# Shaping a nanobody against an FMN-binding negative transcriptional regulator

An arginine on a helix is the landmark of this site on the target, an FMN-binding negative transcriptional regulator. Around it lie an acidic loop, a nonpolar patch and a strand whose backbone is open to hydrogen bonding.

Target sequence: MGHVSNTSAAASLYVPRFNVMDPDAVRPFVESVATAQLVTVGEDGVPDATFLPVLWEDDRLVGHLARANAHWRRIVDGSPALAIVTGPDAYISPSWYATKAEHGKVVPTWNYSVVHLRGRVCVHDDAGWVRGLVTRLTDRHESPRDEPWAVSDAPADYIEKNLRPIVGVSLLVESVEAKAKLSQNRSDEDRSGVASGLADDGRDPSSLVIS

Starting nanobody: QVQLVESGGALVQPGGSLRLSCAASGFLSGINIMRWYRQAPGKEREWVAAIIISNGSTTYEDSVKGRFTISRDDARNTVYLQMNSLKPEDTAVYYCAANQLISDDERGRYDVKNHWGQGTQVTVSS

Structure prediction before any mutation:
Amino acid sequence: MGHVSNTSAAASLYVPRFNVMDPDAVRPFVESVATAQLVTVGEDGVPDATFLPVLWEDDRLVGHLARANAHWRRIVDGSPALAIVTGPDAYISPSWYATKAEHGKVVPTWNYSVVHLRGRVCVHDDAGWVRGLVTRLTDRHESPRDEPWAVSDAPADYIEKNLRPIVGVSLLVESVEAKAKLSQNRSDEDRSGVASGLADDGRDPSSLVIS
Amino acid sequence: QVQLVESGGALVQPGGSLRLSCAASGFLSGINIMRWYRQAPGKEREWVAAIIISNGSTTYEDSVKGRFTISRDDARNTVYLQMNSLKPEDTAVYYCAANQLISDDERGRYDVKNHWGQGTQVTVSS
């Protein structure tokens, strides 16, 4: 059975042509942000959401929930779900545009990047699966450090005790919506003003305006 | 339309080495991860290794860590699997796979497409 295409009528992310994220940039963006809001809909039709660290491995976005978080008990295995990956965002003042002085045809906006991952969600209440994920999450975030910490650095029985209160979750990713709103429709001069304004506001321009 | 062509499979003795190649051609935009899988006779296909195209990050299945290395030649659109210290249990057909984000509506919506090669036979026999 193929992909369920009728969900296109439920697409929620509006992406103007200038704001289409390059498909080659989508996975690096998701991996760089490394967190998502996982949204599922239970049998009662009410959405549940949990913020969690994630890895996008092969065709699955994986993470874990606290066992005390009732969200996982409401997940129907194989049901449709949405993961929202949100990058940095900022208000963009029209005073930063060079063209304000030229003709005044400027308005404020908000810059941001966001990716929606859609697919099928499953719960993994399996100690081996969770141990593997925790190890990979730890290694992902420790590997850039001068002296990386590893799960094997802790006593095995202590690790096992700390795995009991968590449950795994995976999203089989079937489709992606990706938006990068970074002043792409502005001139080089306007974008330079935006970068300077963001830096003056203490924000990193590299993720908030296209260069 | 993406085509993946594996090569390099051979018969080798235990302890030997092989290098498999996977050449990618066609419309390659949106391919962001490439992977090796293998399937032994009578068994399910299993994942072996993966490389993220944008940053070169690699991951491996536990039984091959330290023996296998996945790498990429950007100029040739080719991914390699260097297999060292081969064991009889490594005998399998090895498949290259790619995950692609593709769309024809230019609205930032992508379907996930999986592409597979034809496979190349590796036999480790004593």

Of the nanobody's three binding loops, CDR1 rests against that arginine, target Arg27, while CDR3 pairs with the strand around target Val176. Binder Arg35 forms a salt bridge with Asp58 in the target's acidic loop.

Each design mutates the reference, meaning the best nanobody so far, and is compared with it. All structures and outcomes here come from computation, and none from experiment.

## 1. Gly30 to Gln

Changing Gly30 to Gln in CDR1 is computed to be strongly unfavorable. The glycine backbone hydrogen-bonds to target Asp24, whereas the mutant cannot be placed reliably. Glycine's small size and flexibility may help the loop sit against the helix.

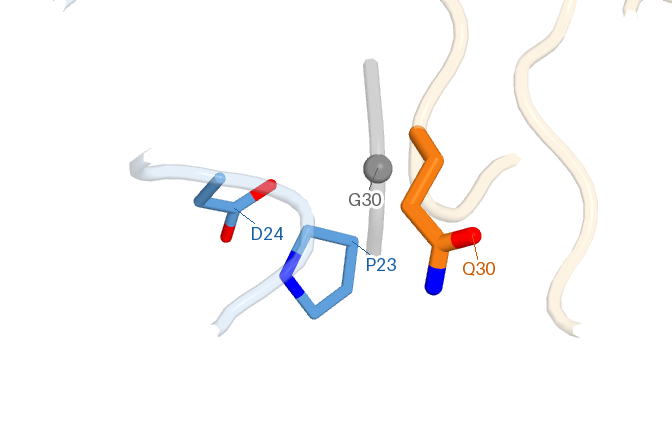
Gly30 to Gln, with the old residue in gray, the new one in orange, and target Pro23 and Asp24 in blue. These views use one predicted model apiece and draw its polar contacts as dashes; the text counts only contacts that most of the models share.

## 2. Arg109 to Phe

In CDR3, Arg109 to Phe is computed to be highly unfavorable. The arginine lies against target Glu177, and no dependable pose emerges without it. A nonpolar ring is plausibly a poorer neighbor for that acid.

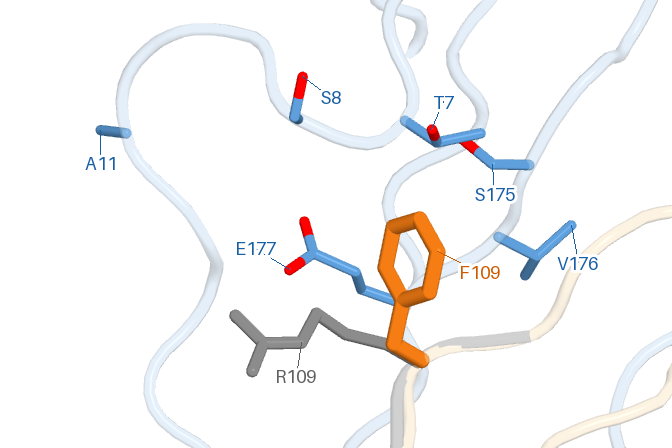
Arg109 to Phe beside target Ser175, Val176 and Glu177.

## 3. Asn32 to Arg

The CDR1 mutation Asn32 to Arg is computed to be very unfavorable. Asparagine rests on target Arg27, so the replacement could crowd like charges together, although the mutant's pose is too uncertain to confirm this.

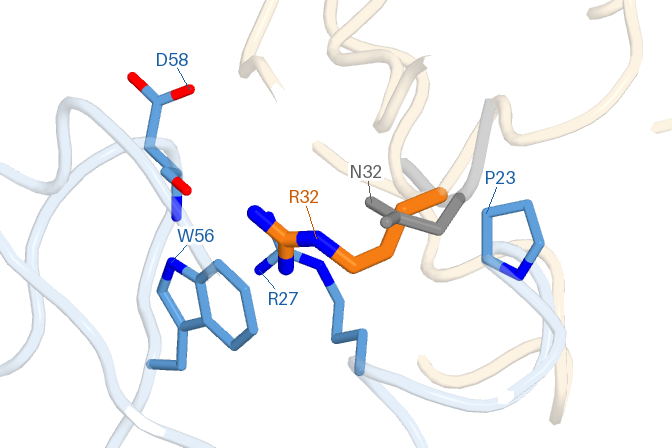
Asn32 to Arg, laid onto the reference pose, near target Pro23, Arg27, Trp56 and Asp58.

## 4. Ile52 to Trp

Mutating Ile52 to Trp in CDR2 is computed to be roughly neutral. Isoleucine only grazes target Glu31, while tryptophan lies against it and forms a hydrogen bond. Meanwhile, binder Glu106 loses its salt bridge with target Arg17, perhaps offsetting the gain. Ile52 stays.

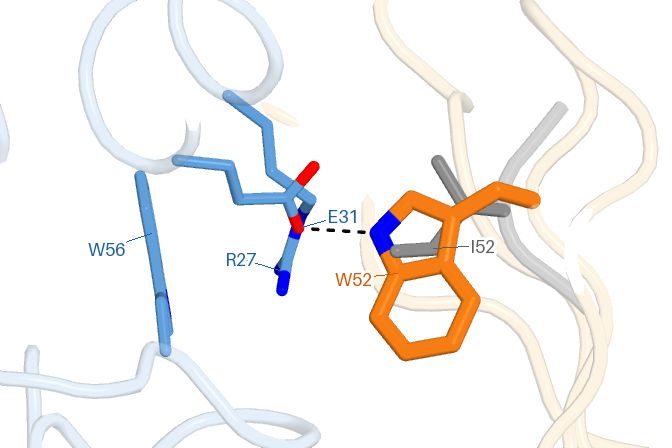
Ile52 to Trp with target Arg27, Glu31 and Trp56.

## 5. Asn32 to Glu and Tyr110 to Gln

Together, Asn32 to Glu in CDR1 and Tyr110 to Gln in CDR3 are computed to be strongly unfavorable. In the reference, Asn32 meets target Arg27, and Tyr110 covers target Pro23 while hydrogen-bonding to the target backbone at Met21 and Val176. The mutant has no reliable pose. Losing the ring may matter, but the two effects cannot be separated.

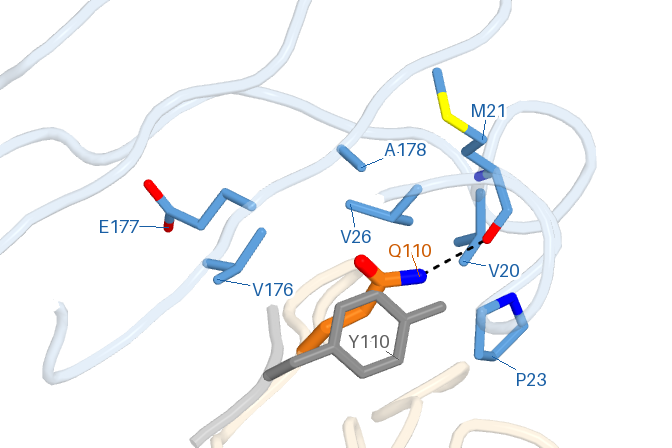
Tyr110 to Gln among target Val20, Met21, Pro23 and Val176.

## 6. Arg107 to Val

Arg107 to Val, in CDR3, is computed to be unfavorable. The arginine merely brushes target Val15 and Val20, and the mutant's placement is uncertain, so the contacts do not explain the loss. The starting nanobody remains the reference.

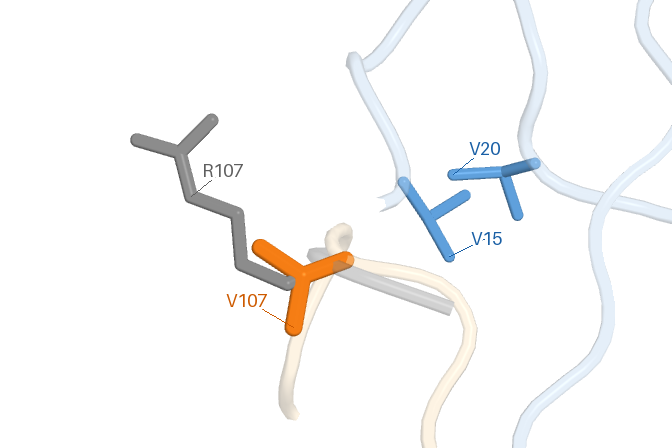
Arg107 to Val near target Val15 and Val20.

## 7. Ser103 to Trp

Changing Ser103 to Trp in CDR3 is computed to be favorable. Serine has no lasting contact, but tryptophan reaches target Val20, probably burying nonpolar surface. Binder Tyr110 now meets that valine too, and binder Arg109 moves from target Glu177 to Ser175.

The gain comes despite the loss of binder Glu106's salt bridge with target Arg17 and binder Gly108's backbone hydrogen bond with target Ala178. Trp103 joins the reference.

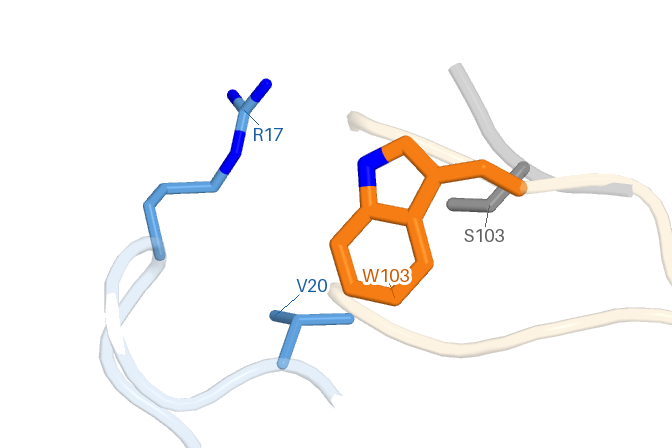
Ser103 to Trp beside target Arg17 and Val20.

## 8. Tyr110 to Leu

The design with Tyr110 to Leu is computed to be unfavorable. Leucine keeps the contacts with target Pro23 and Val176, including the backbone pairing, but loses target Val20 and the hydrogen bond to target Met21. The nanobody shifts, gaining contacts through CDR1 and CDR2 while its framework Tyr37 releases target Asp58. Nonpolar bulk alone seems not to replace tyrosine's reach and hydroxyl.

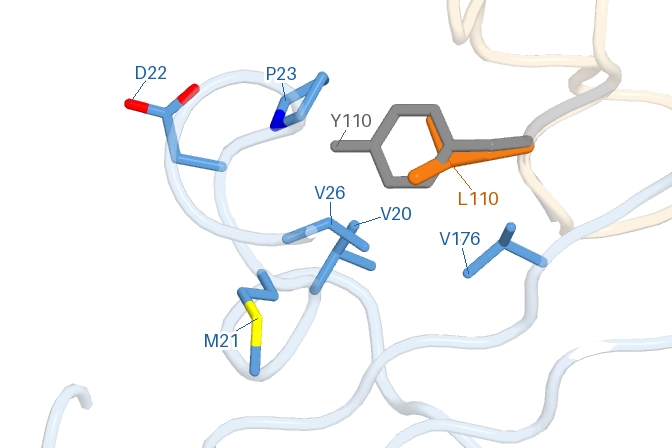
Tyr110 to Leu with target Val20, Met21, Pro23 and Val176.

## 9. Asn32 to Pro

In CDR1, Asn32 to Pro is computed to be unfavorable. Either residue touches target Arg27, so the contacts offer no explanation. Proline restricts the backbone and lacks an amide hydrogen, which might disturb the loop.

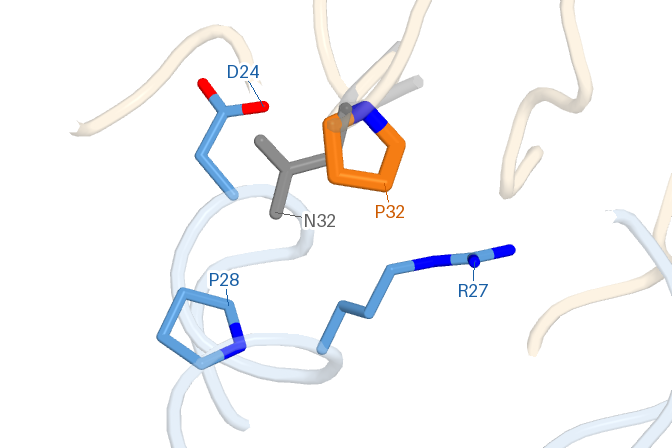
Asn32 to Pro near target Asp24, Arg27 and Pro28.

## 10. Gly30 to Ile and Ser54 to Glu

Pairing Gly30 to Ile in CDR1 with Ser54 to Glu in CDR2 is computed to be very unfavorable. In the reference, Gly30 bonds to target Asp24 and Ser54 skims target Pro28, but the mutant yields no trustworthy pose. Either bulk at position 30 or negative charge near the helix's acids could be responsible.

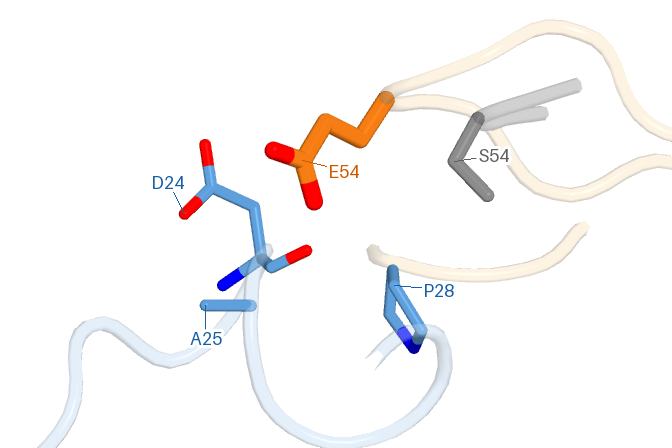
Ser54 to Glu beside target Asp24, Ala25 and Pro28.

## 11. Asn32 to Phe and Val112 to Tyr

With Asn32 to Phe in CDR1 and Val112 to Tyr in CDR3, the result is computed to be highly unfavorable. Asn32 normally touches target Arg27, while Val112 fits against target Val173 and Glu174 and pairs with the latter's backbone. Either ring might be too large, but an unresolved pose and simultaneous mutations leave the cause open.

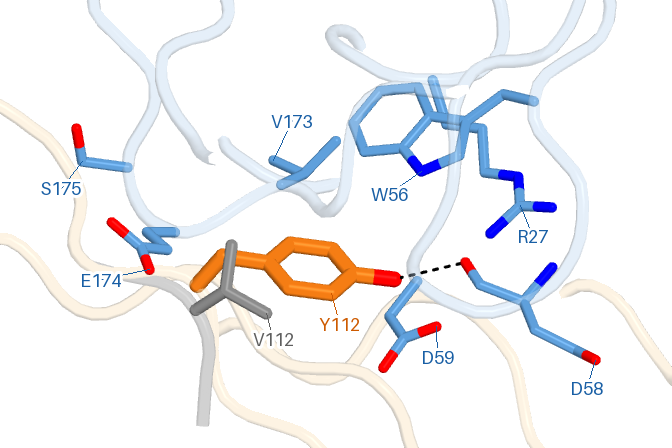
Val112 to Tyr among target Trp56, Asp58, Val173 and Glu174.

## 12. Gly30 to Gln, with Trp103 present

On the Trp103 reference, Gly30 to Gln is computed to be unfavorable. This time a pose is available: glutamine touches target Pro23 but gives up the backbone hydrogen bond to target Asp24. New contacts from binder Trp47 to target Asp58 and from binder Ile52 to target Arg27 apparently fail to compensate.

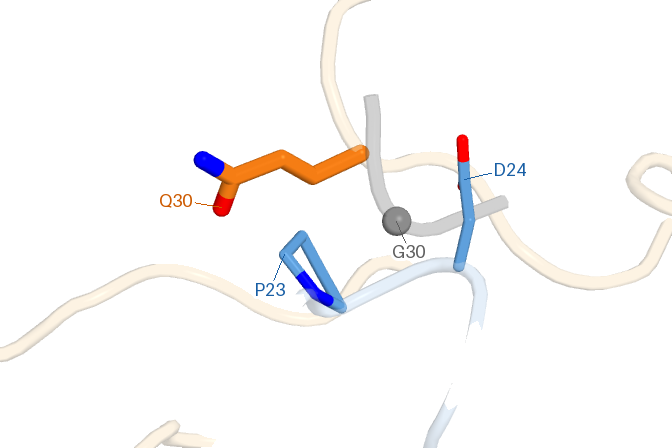
Gly30 to Gln next to target Pro23 and Asp24.

## 13. Asn32 to Leu

Asn32 to Leu is computed to be strongly favorable. Leucine stays against target Arg27 and also reaches target Trp56. A medium-sized nonpolar side chain likely suits the arginine's hydrocarbon stem and the tryptophan ring, without adding charge or constraining the backbone.

Nearby, binder Ser29 gains a hydrogen bond to target Asp24, and binder Arg35 a salt bridge with target Asp59. Binder Ile33 moves from target Arg27 to Asp58, which loses its hydrogen bond with binder Tyr37. The reference now carries Leu32 and Trp103.

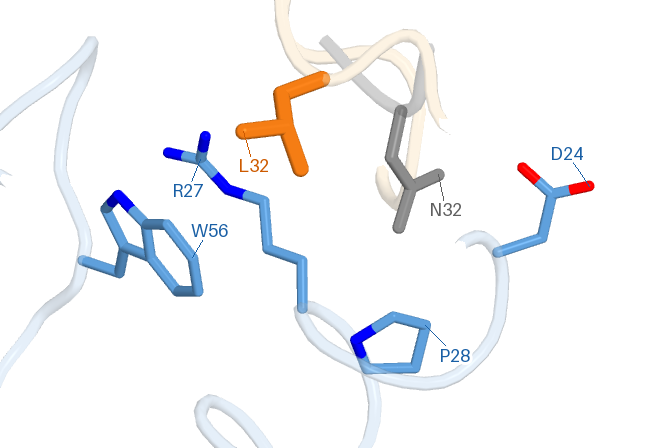
Asn32 to Leu with target Asp24, Arg27, Pro28 and Trp56.

## 14. Gly30 to Lys and Leu32 to Pro

Combining Gly30 to Lys and Leu32 to Pro in CDR1 is computed to be very unfavorable. The replaced residues engage target Asp24, Arg27 and Trp56, and the mutant cannot be positioned with confidence. Earlier designs cast suspicion on both mutations.

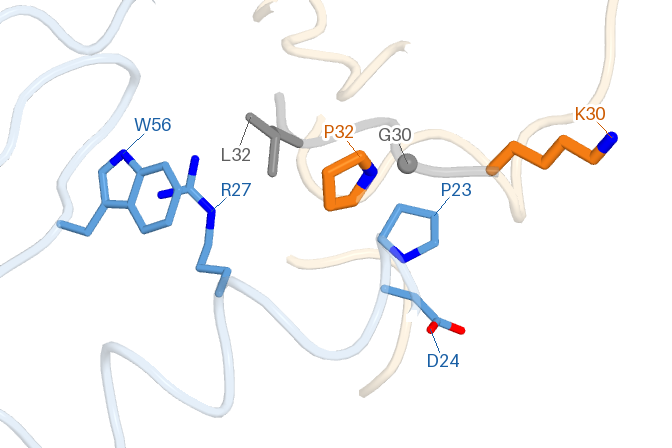
Gly30 to Lys and Leu32 to Pro near target Pro23, Asp24, Arg27 and Trp56.

## 15. Asn55 to Ser

In CDR2, Asn55 to Ser is computed to be essentially neutral. The asparagine's hydrogen bond to target Glu31 disappears, as do binder Ser54's contacts with target Arg27 and Glu31. These may contribute little, since water can often substitute for polar partners. The reference keeps Asn55.

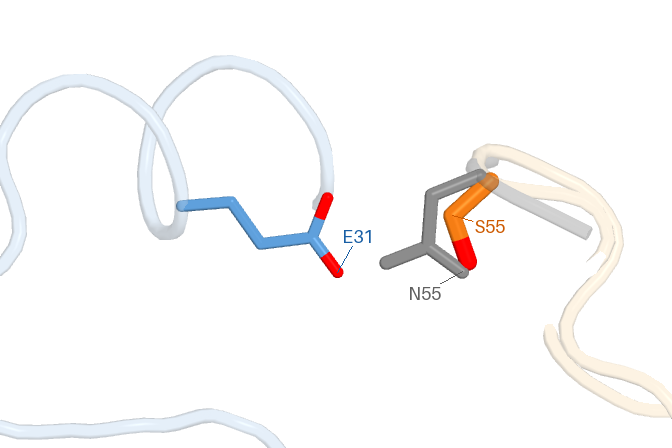
Asn55 to Ser beside target Glu31.

## 16. Ile33 to Leu and Asn114 to Asp

Together, Ile33 to Leu in CDR1 and Asn114 to Asp in CDR3 are computed to be favorable. Position 33 lies against target Asp58 and Asp59 before and after, and position 114 has no persistent contact in either design. The contacts do not explain the gain, and neither mutation can be credited alone. Both are kept.

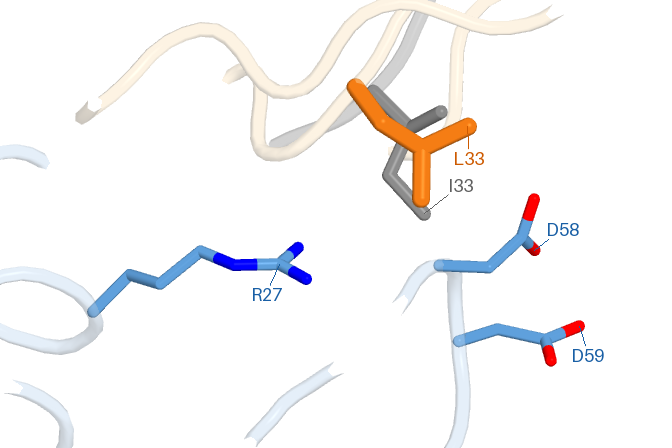
Ile33 to Leu with target Arg27, Asp58 and Asp59.

## The best design

The best design carries Leu32, Leu33, Trp103 and Asp114. It is computed to be far more favorable than the start, with a confidently predicted interface.

Final sequence: QVQLVESGGALVQPGGSLRLSCAASGFLSGILLMRWYRQAPGKEREWVAAIIISNGSTTYEDSVKGRFTISRDDARNTVYLQMNSLKPEDTAVYYCAANQLIWDDERGRYDVKDHWGQGTQVTVSS

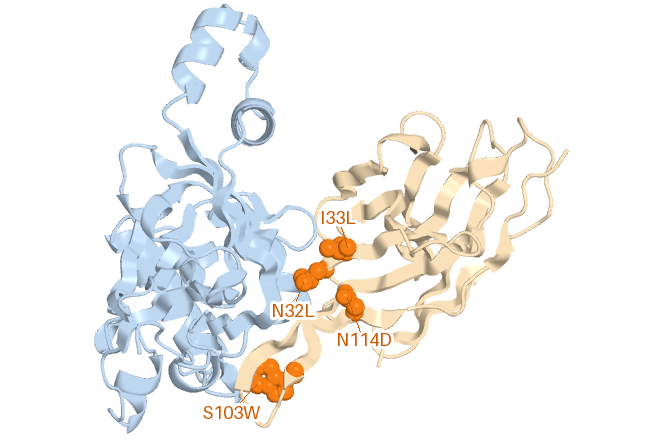
The final complex, with the target in pale blue, the binder in pale orange, and side chains that differ from the start as orange spheres.

## What this target wants from a binder

The predictions favor nonpolar packing around a backbone-paired CDR3. Leucine suits binder position 32, against target Arg27 and Trp56, and tryptophan suits position 103, over target Val20. Binder Tyr110 and Val112 pair with the target strand, and tyrosine also offers a ring for target Pro23 and a hydroxyl for the backbone of target Met21.

The favored design keeps binder Gly30 beside target Asp24, positively charged binder Arg35 facing target Asp58 and Asp59, and the arginines at binder positions 107 and 109. Leu33 and Asp114 are supported only as a pair, while CDR2 hydrogen bonds to target Glu31 appear to matter little.

In the binder, the predictions argue against enlarging Gly30, placing arginine or proline at 32, shrinking Tyr110, or swapping Arg107 or Arg109 for the nonpolar residues tried.